Designing a nanobody against Drosophila histone RNA hairpin-binding protein

How does a binder grip a surface where greasy side chains lie among charges of both signs? This site on the histone RNA hairpin-binding protein of Drosophila melanogaster offers nonpolar patches on helices, beside loops with exposed backbone and closely spaced acidic and basic residues. A side chain that complements one neighbor may repel the next. All structures and binding effects described here come from computation, not experiment.

Target sequence: SSSYTEADPAILSRRQKQIDYGKNTAAYERYVEMVPKDERTRDHPRTPNKYGKYSRRAFDGMVKIWRKSMHIYDPPTQARDTAKDSNSDSDSD

Starting nanobody: QVQLVESGGGLVRPGGSLRLSCAASGSISSFNGLGWYRQAPGKQRELVARIIGRGHIDYADSVKGRFTISRDNAKNAVYLQMNSLKPEDTAVYYCNAIRVIGGLEDYWGQGTQVTVSS

Predicted starting complex, target first:
């Protein structure tokens, strides 16, 4: 299992930052409240696994899809297109 | 691939009622979000009503107590019962369905016009 896991500290740190941005949202707070972790299934959004062997482009795409799916859980007064959720890394690394 | 088709819009006087229907071309039982949005000229598209997961329902404050969202899994349909309509409810109403399983799928209908005018 460890032979195909990501271990580079710089990559893991960047991935964790991306995940933290997605979790620091009102939608994520509502999601956790509405769907406790032990009730989550394949039908629910899943946080990307930062330890997976992915190219930067693949992981960034997974984060983008995951953050987009969190909009299902936006508070009723929040617009679907908020600037707060556009904070993603470029592919300059 | 799921197609969504709205119907039931039209012209109605203030205080009247309309029932919007959204027919899906496939099963809606696996969808994480099923909802109605609306957009008036010059305004942003806004949430009207949404069913999340197994039955949590959100309503915009402006429609609470007047509108009711429901679903019928056997007919693959989502409904919006709109009572006590006001001129401010005039807009194009869009059906939206979001499913996560197998990758993110985000479907929109073409919209149906609702006009509330005396």
């Amino acid at each position: 299992s460890s032979s195909y896991t990501e271990a580079d500290p710089a990559i893991l740190s960047r991935r964790q930052k991306q995940i933290d941005y997605g979790k620091n949202t009102a939608a994520y707070e509502r999601y956790v409240e509405m769907v406790p972790k032990d009730e989550r299934t394949r039908d629910h959004p899943r946080t990307p696994n930062k330890y997976g062997k992915y190219s930067r482009r693949a992981f960034d795409g997974m984060v983008k899809i995951w953050r987009k799916s969190m909009h299902i859980y936006d508070p009723p007064t929040q617009a679907r297109d908020t600037a707060k959720d556009s904070n993603s890394d470029s592919d300059s690394d | 691939q799921v197609q969504l088709v709205e119907s039931g819009g039209g012209l109605v006087r203030p205080g009247g009622s309309l029932r919007l229907s959204c027919a899906a071309s496939g099963s809606i039982s696996s969808f994480n979000g099923l909802g109605w949005y609306r957009q008036a000229p010059g305004k942003q598209r806004e949430l009207v009503a949404r069913i999340i997961g197994r039955g949590h329902i959100d309503y915009a404050d402006s429609v609470k107590g007047r509108f009711t969202i429901s679903r019928d899994n056997a007919k693959n349909a989502v409904y919006l019962q709109m009572n006590s309509l006001k001129p401010e409810d005039t807009a194009v109403y869009y059906c939206n369905a979001i499913r996560v399983i197998g990758g993110l799928e985000d479907y929109w209908g073409q919209g149906t016009q609702v006009t509330v005018s005396s």

Residues are numbered sequentially along each chain, not by an antibody scheme. Every mutation is in the nanobody, and each candidate is made from and compared with the parent sequence, the best design up to that point.

Candidate 1. R50 in CDR2 hydrogen-bonds to the backbone of target D74 and lies near the like-charged target R30. In CDR3, N96 grazes target R80, and L104 rests against target K68 and S69. What does R50→M + N96→L + L104→I do? Prediction: The candidate is a far poorer predicted binder, with no reliable pose. Methionine cannot supply arginine's hydrogen bond, which may matter, but the three effects cannot be separated.

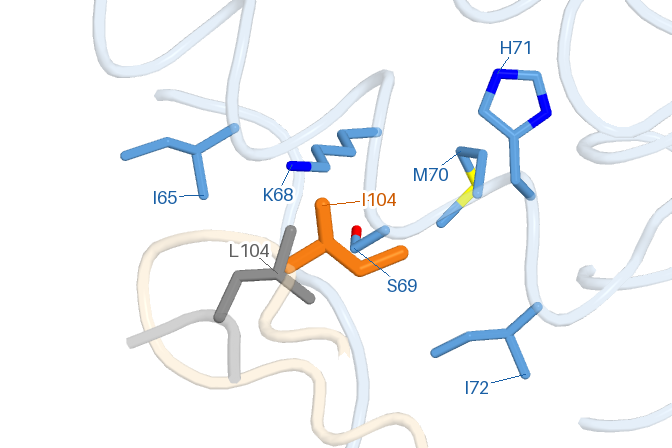
L104→I laid onto the parent's pose near target K68, S69 and I72, with the old side chain gray, the new one orange and target residues blue. The close-ups each come from a single predicted structure, whose polar contacts are dashed; the text counts only contacts that most of the models share.

Candidate 2. I101 in CDR3 lies against R42 and D43 in a target loop. How does I101→N fare? Prediction: Predicted binding is essentially unchanged, and the parent stays. Asparagine only brushes those two residues, suggesting that isoleucine's nonpolar contact with this charged pair contributes little.

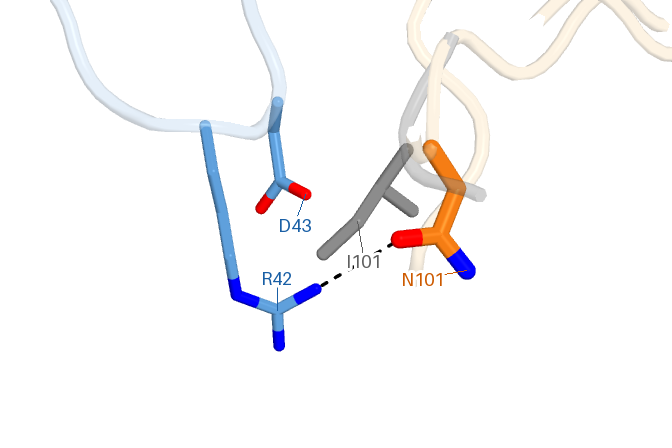
I101→N beside target R42 and D43.

Candidate 3. N32 in CDR1 hydrogen-bonds to the backbone of target D43 and touches target I72. N96 grazes target R80, and L104 meets target K68 and S69. What follows from N32→Y + N96→S + L104→F? Prediction: It comes out far behind in the prediction, and no dependable pose emerges. Two aromatic rings may crowd places that held smaller side chains, although the change at 96 could also contribute.

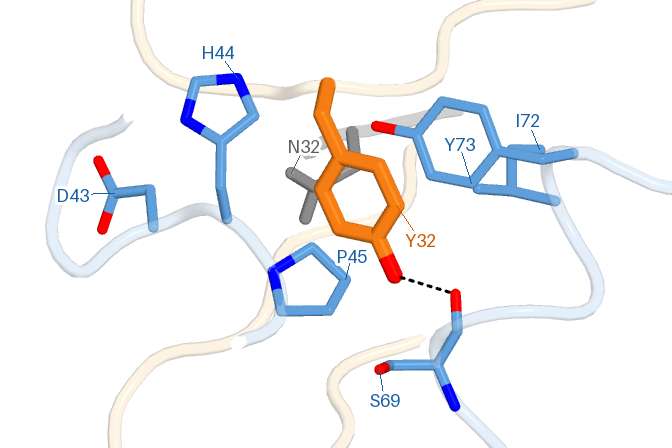
N32→Y near target D43, H44, P45 and I72.

Candidate 4. N32 and L104 have the contacts just described, while I52 in CDR2 sits against target M34, I72 and Y73. What is the effect of N32→P + I52→L + L104→I? Prediction: The candidate is predicted to bind more tightly and becomes the parent sequence. P32 trades the hydrogen bond for packing against target D43 and H44, L52 keeps M34 and Y73, and I104 keeps K68 and S69. Binder H56 loses its hydrogen bond to target R30, but binder S30 now nestles against target T41 and forms hydrogen bonds to T41 (through backbone) and D43. Proline may stiffen CDR1 in a helpful shape, though no mutation is isolated. L104→I is evidently tolerable, which shifts suspicion in candidate 1 toward the other two changes.

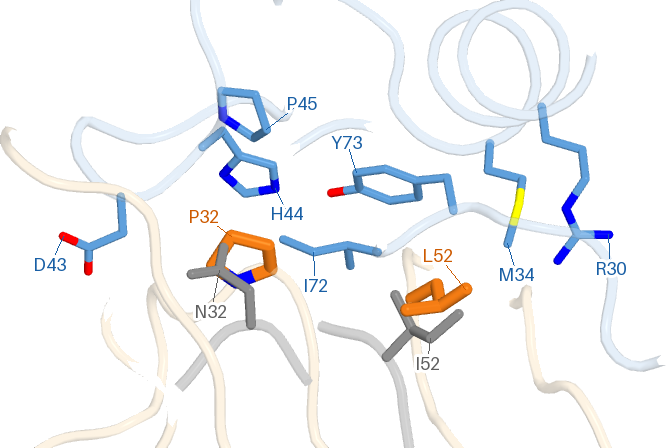
I52→L and N32→P among target M34, D43, H44, I72 and Y73.

Candidate 5. Binder S30 holds target T41 and D43, G53 in CDR2 skims target M34 and V35, and I98 in CDR3 leans on target I72. Where does S30→Y + G53→N + I98→P land? Prediction: Predicted binding is sharply reduced, and the complex cannot be placed with confidence. Tyrosine may be too large for serine's niche, asparagine may not fit where glycine does, and proline may distort CDR3.

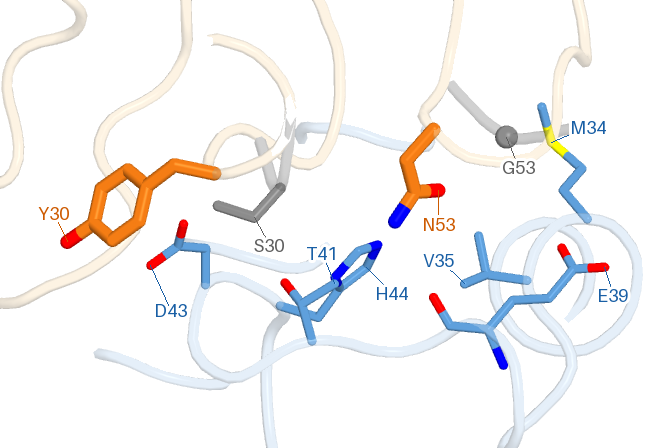
S30→Y and G53→N laid onto the parent's pose near target M34, V35, T41 and D43.

Candidate 6. F31 in CDR1 lightly touches target D43. D58 in CDR2 forms a salt bridge with target R30 and contacts P76, while I101 now only grazes target R42 and D43. What about F31→Y + D58→Y + I101→E? Prediction: The combination is computed to be strongly unfavorable. Y31 rests on target D43, and Y58 spreads over M34, D74, P75 and P76, hydrogen-bonding to the Y73 backbone. Binder R99 gains a salt bridge to D43, but E101 brings a negative charge near that same aspartate. The backbone hydrogen bonds from binder S30 to T41 and binder R50 to D74 disappear. Repulsion and these losses plausibly outweigh the added packing.

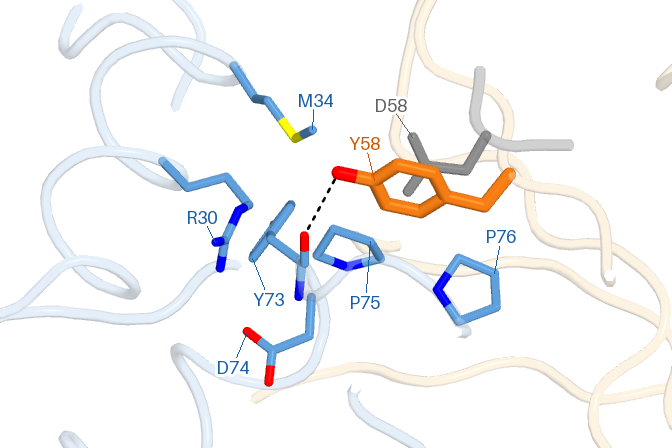
D58→Y with target R30, M34 and Y73 through P76.

Candidate 7. I101 makes only glancing contact with target R42 and D43. How does I101→R compare? Prediction: Predicted binding is improved, and R101 is carried forward. The arginine lies along target D43 and forms a salt bridge with it, despite the nearby positive charge of target R42. Binder R99 also pairs with D43. The gain belongs to this one mutation, but it could arise from the direct ion pair or from a subtler resettling of CDR3.

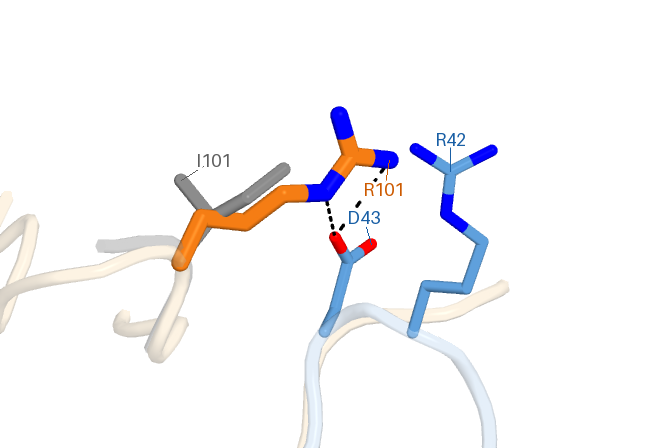
I101→R beside target R42 and D43.

Candidate 8. Binder S30 hydrogen-bonds to target T41 and D43, and R101 pairs with D43. D106 in CDR3, which began with a salt bridge to target R80, now has no lasting contact. What does S30→D + R101→Q + D106→F bring? Prediction: The candidate is predicted to bind much more weakly. D30 still touches target T41 but has neither of serine's hydrogen bonds, and Q101 offers D43 a hydrogen bond in place of a salt bridge. F106 reaches target T82 and A83, binder F31 settles against D43, and binder D58 loses its pairing with target R30. Replacing serine's hydroxyl with an acid near D43 is a plausible cost, though it is not tested alone.

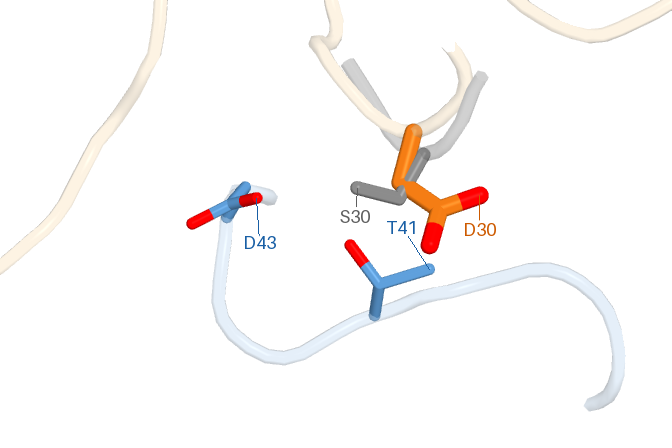
S30→D next to target T41 and D43.

Candidate 9. L52 covers target M34 and Y73, while D106 has no regular partner. What happens with L52→D + D106→P? Prediction: It falls far behind in the prediction. D52 hardly reaches target M34, V35 and Y73, and P106 meets target A83. Binder P32 and R50 pick up contacts with Y73, and P32 with P45, but R99 and R101 both lose contacts with D43. A short, charged side chain probably suits this nonpolar patch poorly, and proline may also disturb CDR3.

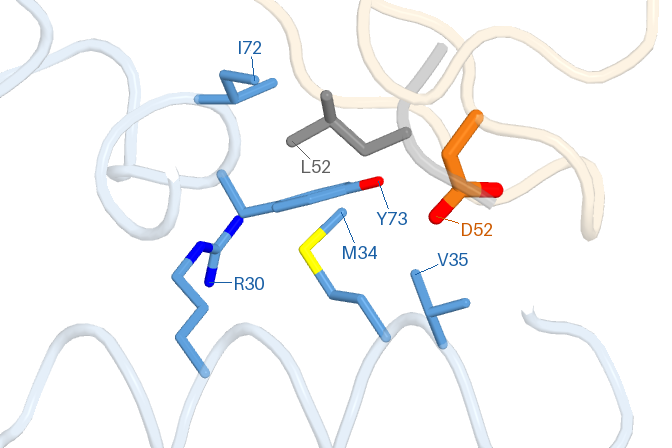
L52→D facing target M34, V35 and Y73.

Candidate 10. V100 in CDR3 shares a backbone-to-backbone hydrogen bond with target D43 and touches P45 and S69. D106 remains unengaged. How does V100→P + D106→E perform? Prediction: The candidate is a poorer predicted binder. P100 contacts target D43, H44, P45 and I72, and E106 forms a salt bridge with target R80. However, the backbone hydrogen bond is gone, the pose shifts, and binder S30 lets go of T41 and D43. Proline has no backbone NH and restricts the chain, either of which could loosen the hold on this target loop.

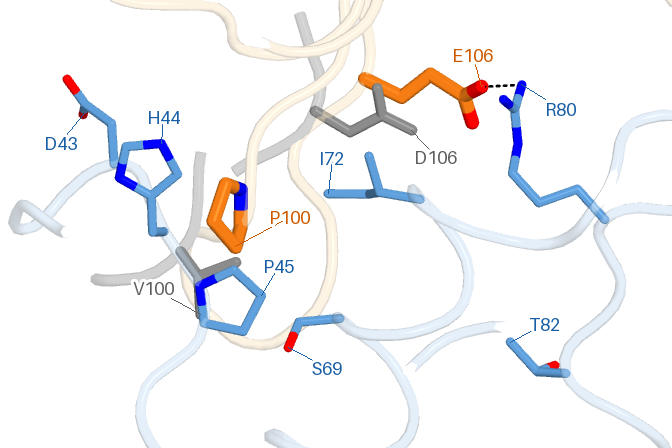
V100→P and D106→E with target D43, H44, P45, I72 and R80.

Candidate 11. G33 in CDR1 makes no consistent target contact, and D58 pairs with target R30 while touching P76. What is the result of G33→A + D58→N? Prediction: This candidate comes out ahead in the prediction, so both mutations enter the parent sequence. A33 just reaches target I72, and N58 keeps P76 but gives up the salt bridge. Binder R50 no longer sits near the like-charged target R30, binder S30 adds packing against D43, and binder R99 loses its salt bridge to D43. Reduced repulsion or a steadier CDR1 could explain the gain, but the contacts do not settle which mutation is responsible.

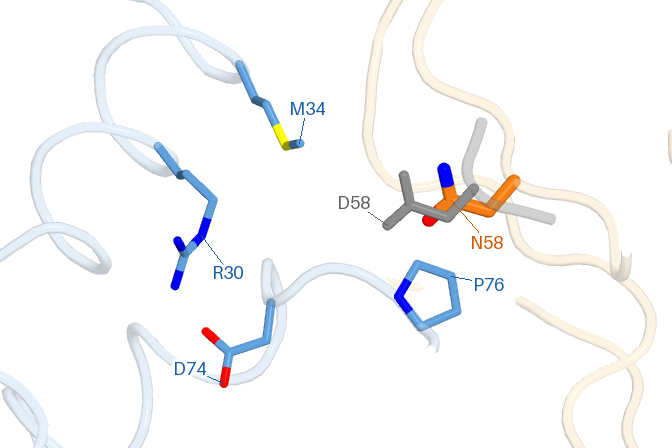
D58→N near target R30, M34, D74 and P76.

Candidate 12. R54 in CDR2 forms a salt bridge with target E39. R101 pairs with target D43 and lies against R42, and G102 in CDR3 skims target I65. What does R54→K + R101→N + G102→D change? Prediction: Predicted binding is about the same, and the parent is retained. K54 touches E39 without a salt bridge, N101 has no stable contact, and D102 remains at the fringe of I65. Unless the effects cancel, neither lost salt bridge seems essential in this background.

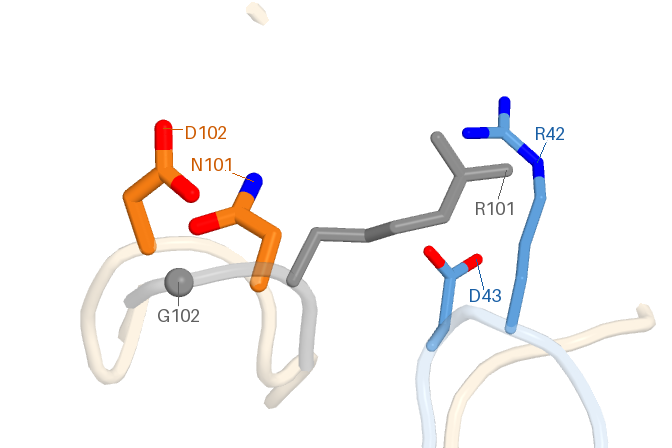
R101→N and G102→D near target R42 and D43.

Candidate 13. A33 grazes target I72, R101 pairs with target D43, and I104 rests against target K68 and S69. How does A33→Y + R101→D + I104→D turn out? Prediction: These mutations are computed to be highly unfavorable together, leaving no trustworthy pose. Aspartate at 101 could repel D43, tyrosine may overfill position 33, and aspartate at 104 removes nonpolar bulk, even if it might attract K68.

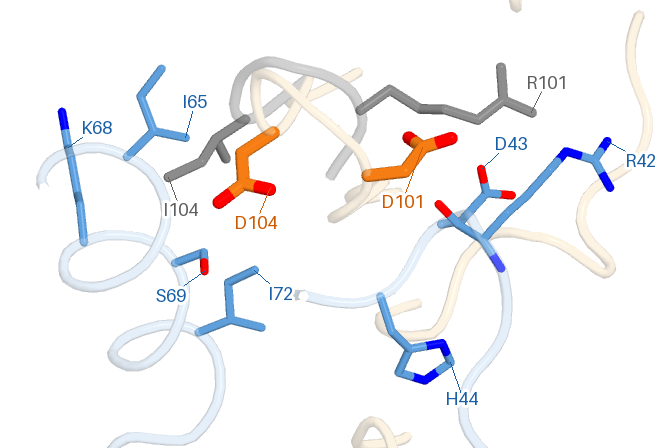
I104→D and R101→D laid onto the parent's pose near target R42, D43, K68 and S69.

Candidate 14. Binder S30 grips target T41 and D43, L52 covers target M34 and Y73, and R101 contacts target R42 and D43. What comes of S30→R + L52→E + R101→W? Prediction: The candidate is predicted to bind far more weakly, and its placement is uncertain. As in earlier candidates, a larger residue at 30 or an acid at 52 accompanies a steep drop, but neither is isolated and tryptophan may contribute.

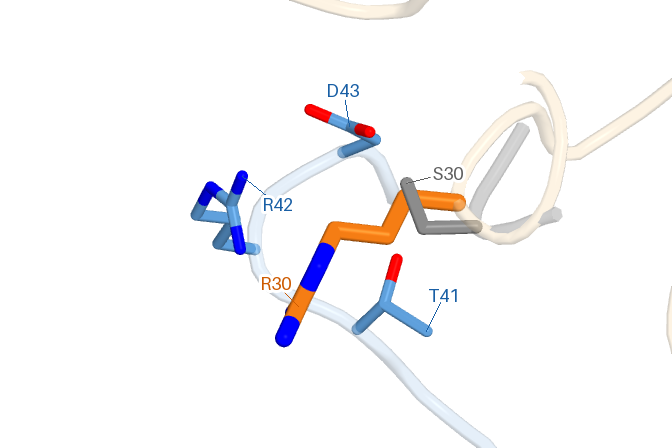
S30→R laid onto the parent's pose beside target T41, R42 and D43.

Candidate 15. G102 has only a faint contact with target I65. What does G102→R do? Prediction: The candidate is level with the parent in the prediction and is not adopted. Arginine also scarcely meets I65, so the side chain probably points into solvent.

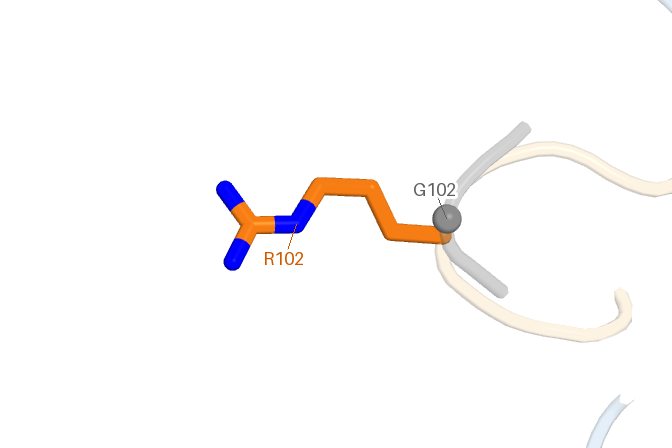
G102→R, with no target residue close enough to be drawn.

Candidate 16. R54 pairs with target E39, and G102 skims target I65. How does R54→S + G102→H fare? Prediction: Predicted binding is reduced. S54 only brushes target M34 and E39, and H102 stays marginal to I65. The pose moves, with binder R50 gaining contact with Y73 and binder S30 losing its packing against T41 and D43. Since 102 tolerates arginine and aspartate, the likelier cause is shortening 54, where lysine can still reach E39.

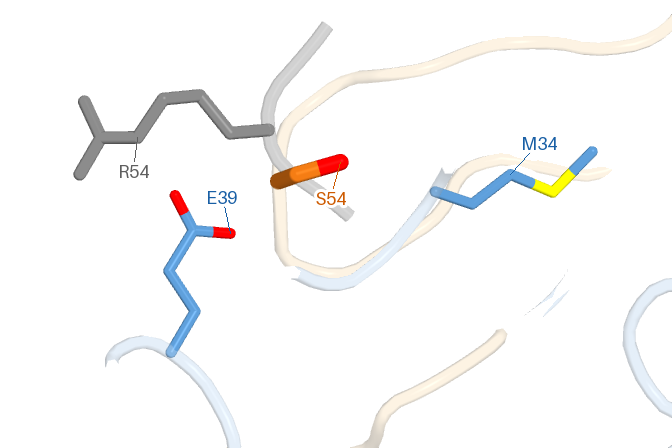
R54→S near target M34 and E39.

Candidate 17. R101 lies against target R42 and forms a salt bridge with D43. What is the effect of R101→T? Prediction: Predicted binding is effectively unchanged, so R101 stays. Threonine makes only slight contact with D43. Although arginine improves on isoleucine in candidate 7, its salt bridge appears dispensable here, and the contacts do not fully explain the difference.

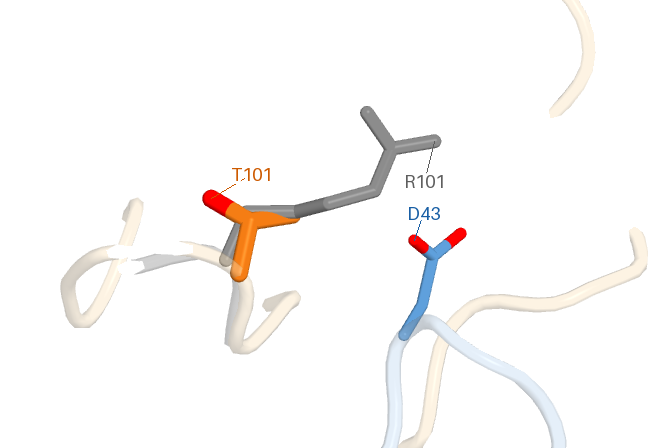
R101→T beside target D43, with the parent laid onto the candidate's pose.

The best design overall is candidate 11, which carries N32→P + G33→A + I52→L + D58→N + I101→R + L104→I. It is a far better predicted binder than the starting nanobody, and its interface is modelled with confidence.

Final nanobody: QVQLVESGGGLVRPGGSLRLSCAASGSISSFPALGWYRQAPGKQRELVARILGRGHINYADSVKGRFTISRDNAKNAVYLQMNSLKPEDTAVYYCNAIRVRGGIEDYWGQGTQVTVSS

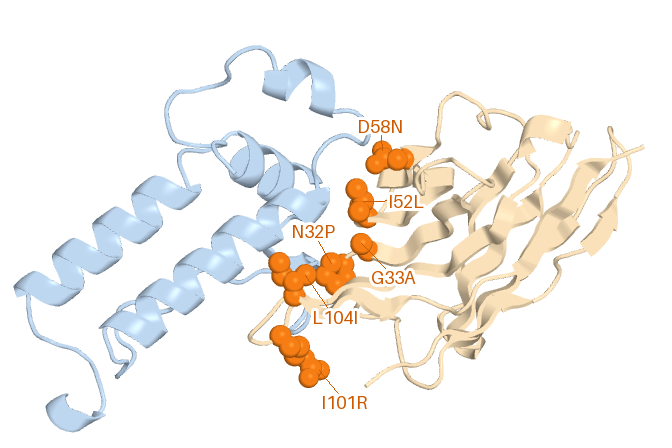
The whole final complex, with the target pale blue, the binder pale orange and side chains that differ from the start shown as orange spheres.

What does this target want from a binder? The predictions favor a close hold on the target loop from T41 to P45: a small hydroxyl-bearing serine at binder position 30, a compact proline at 32, and valine at 100 with its backbone hydrogen bond to D43. They favor aliphatic side chains against the helices, with binder L52 on M34 and Y73, I98 on I72, and I104 on K68 and S69. Binder R50 hydrogen-bonds to the backbone of target I72 and D74, while binder L47 and N58 flank target P76. A long basic residue at binder position 54 appears to suit target E39. Arginine serves at 101, although small neutral polar residues do about as well in the final background, and 102 is permissive.

The predictions disfavor candidates with acids near target D43 or at binder position 52, larger residues at 30, tyrosine at 32 or 33, or proline at 98 or 100, though each of these appears only alongside other mutations. Above all, they favor preserving the hydrogen bonds to the target loop and backbone over adding packing or salt bridges at the edge of the site.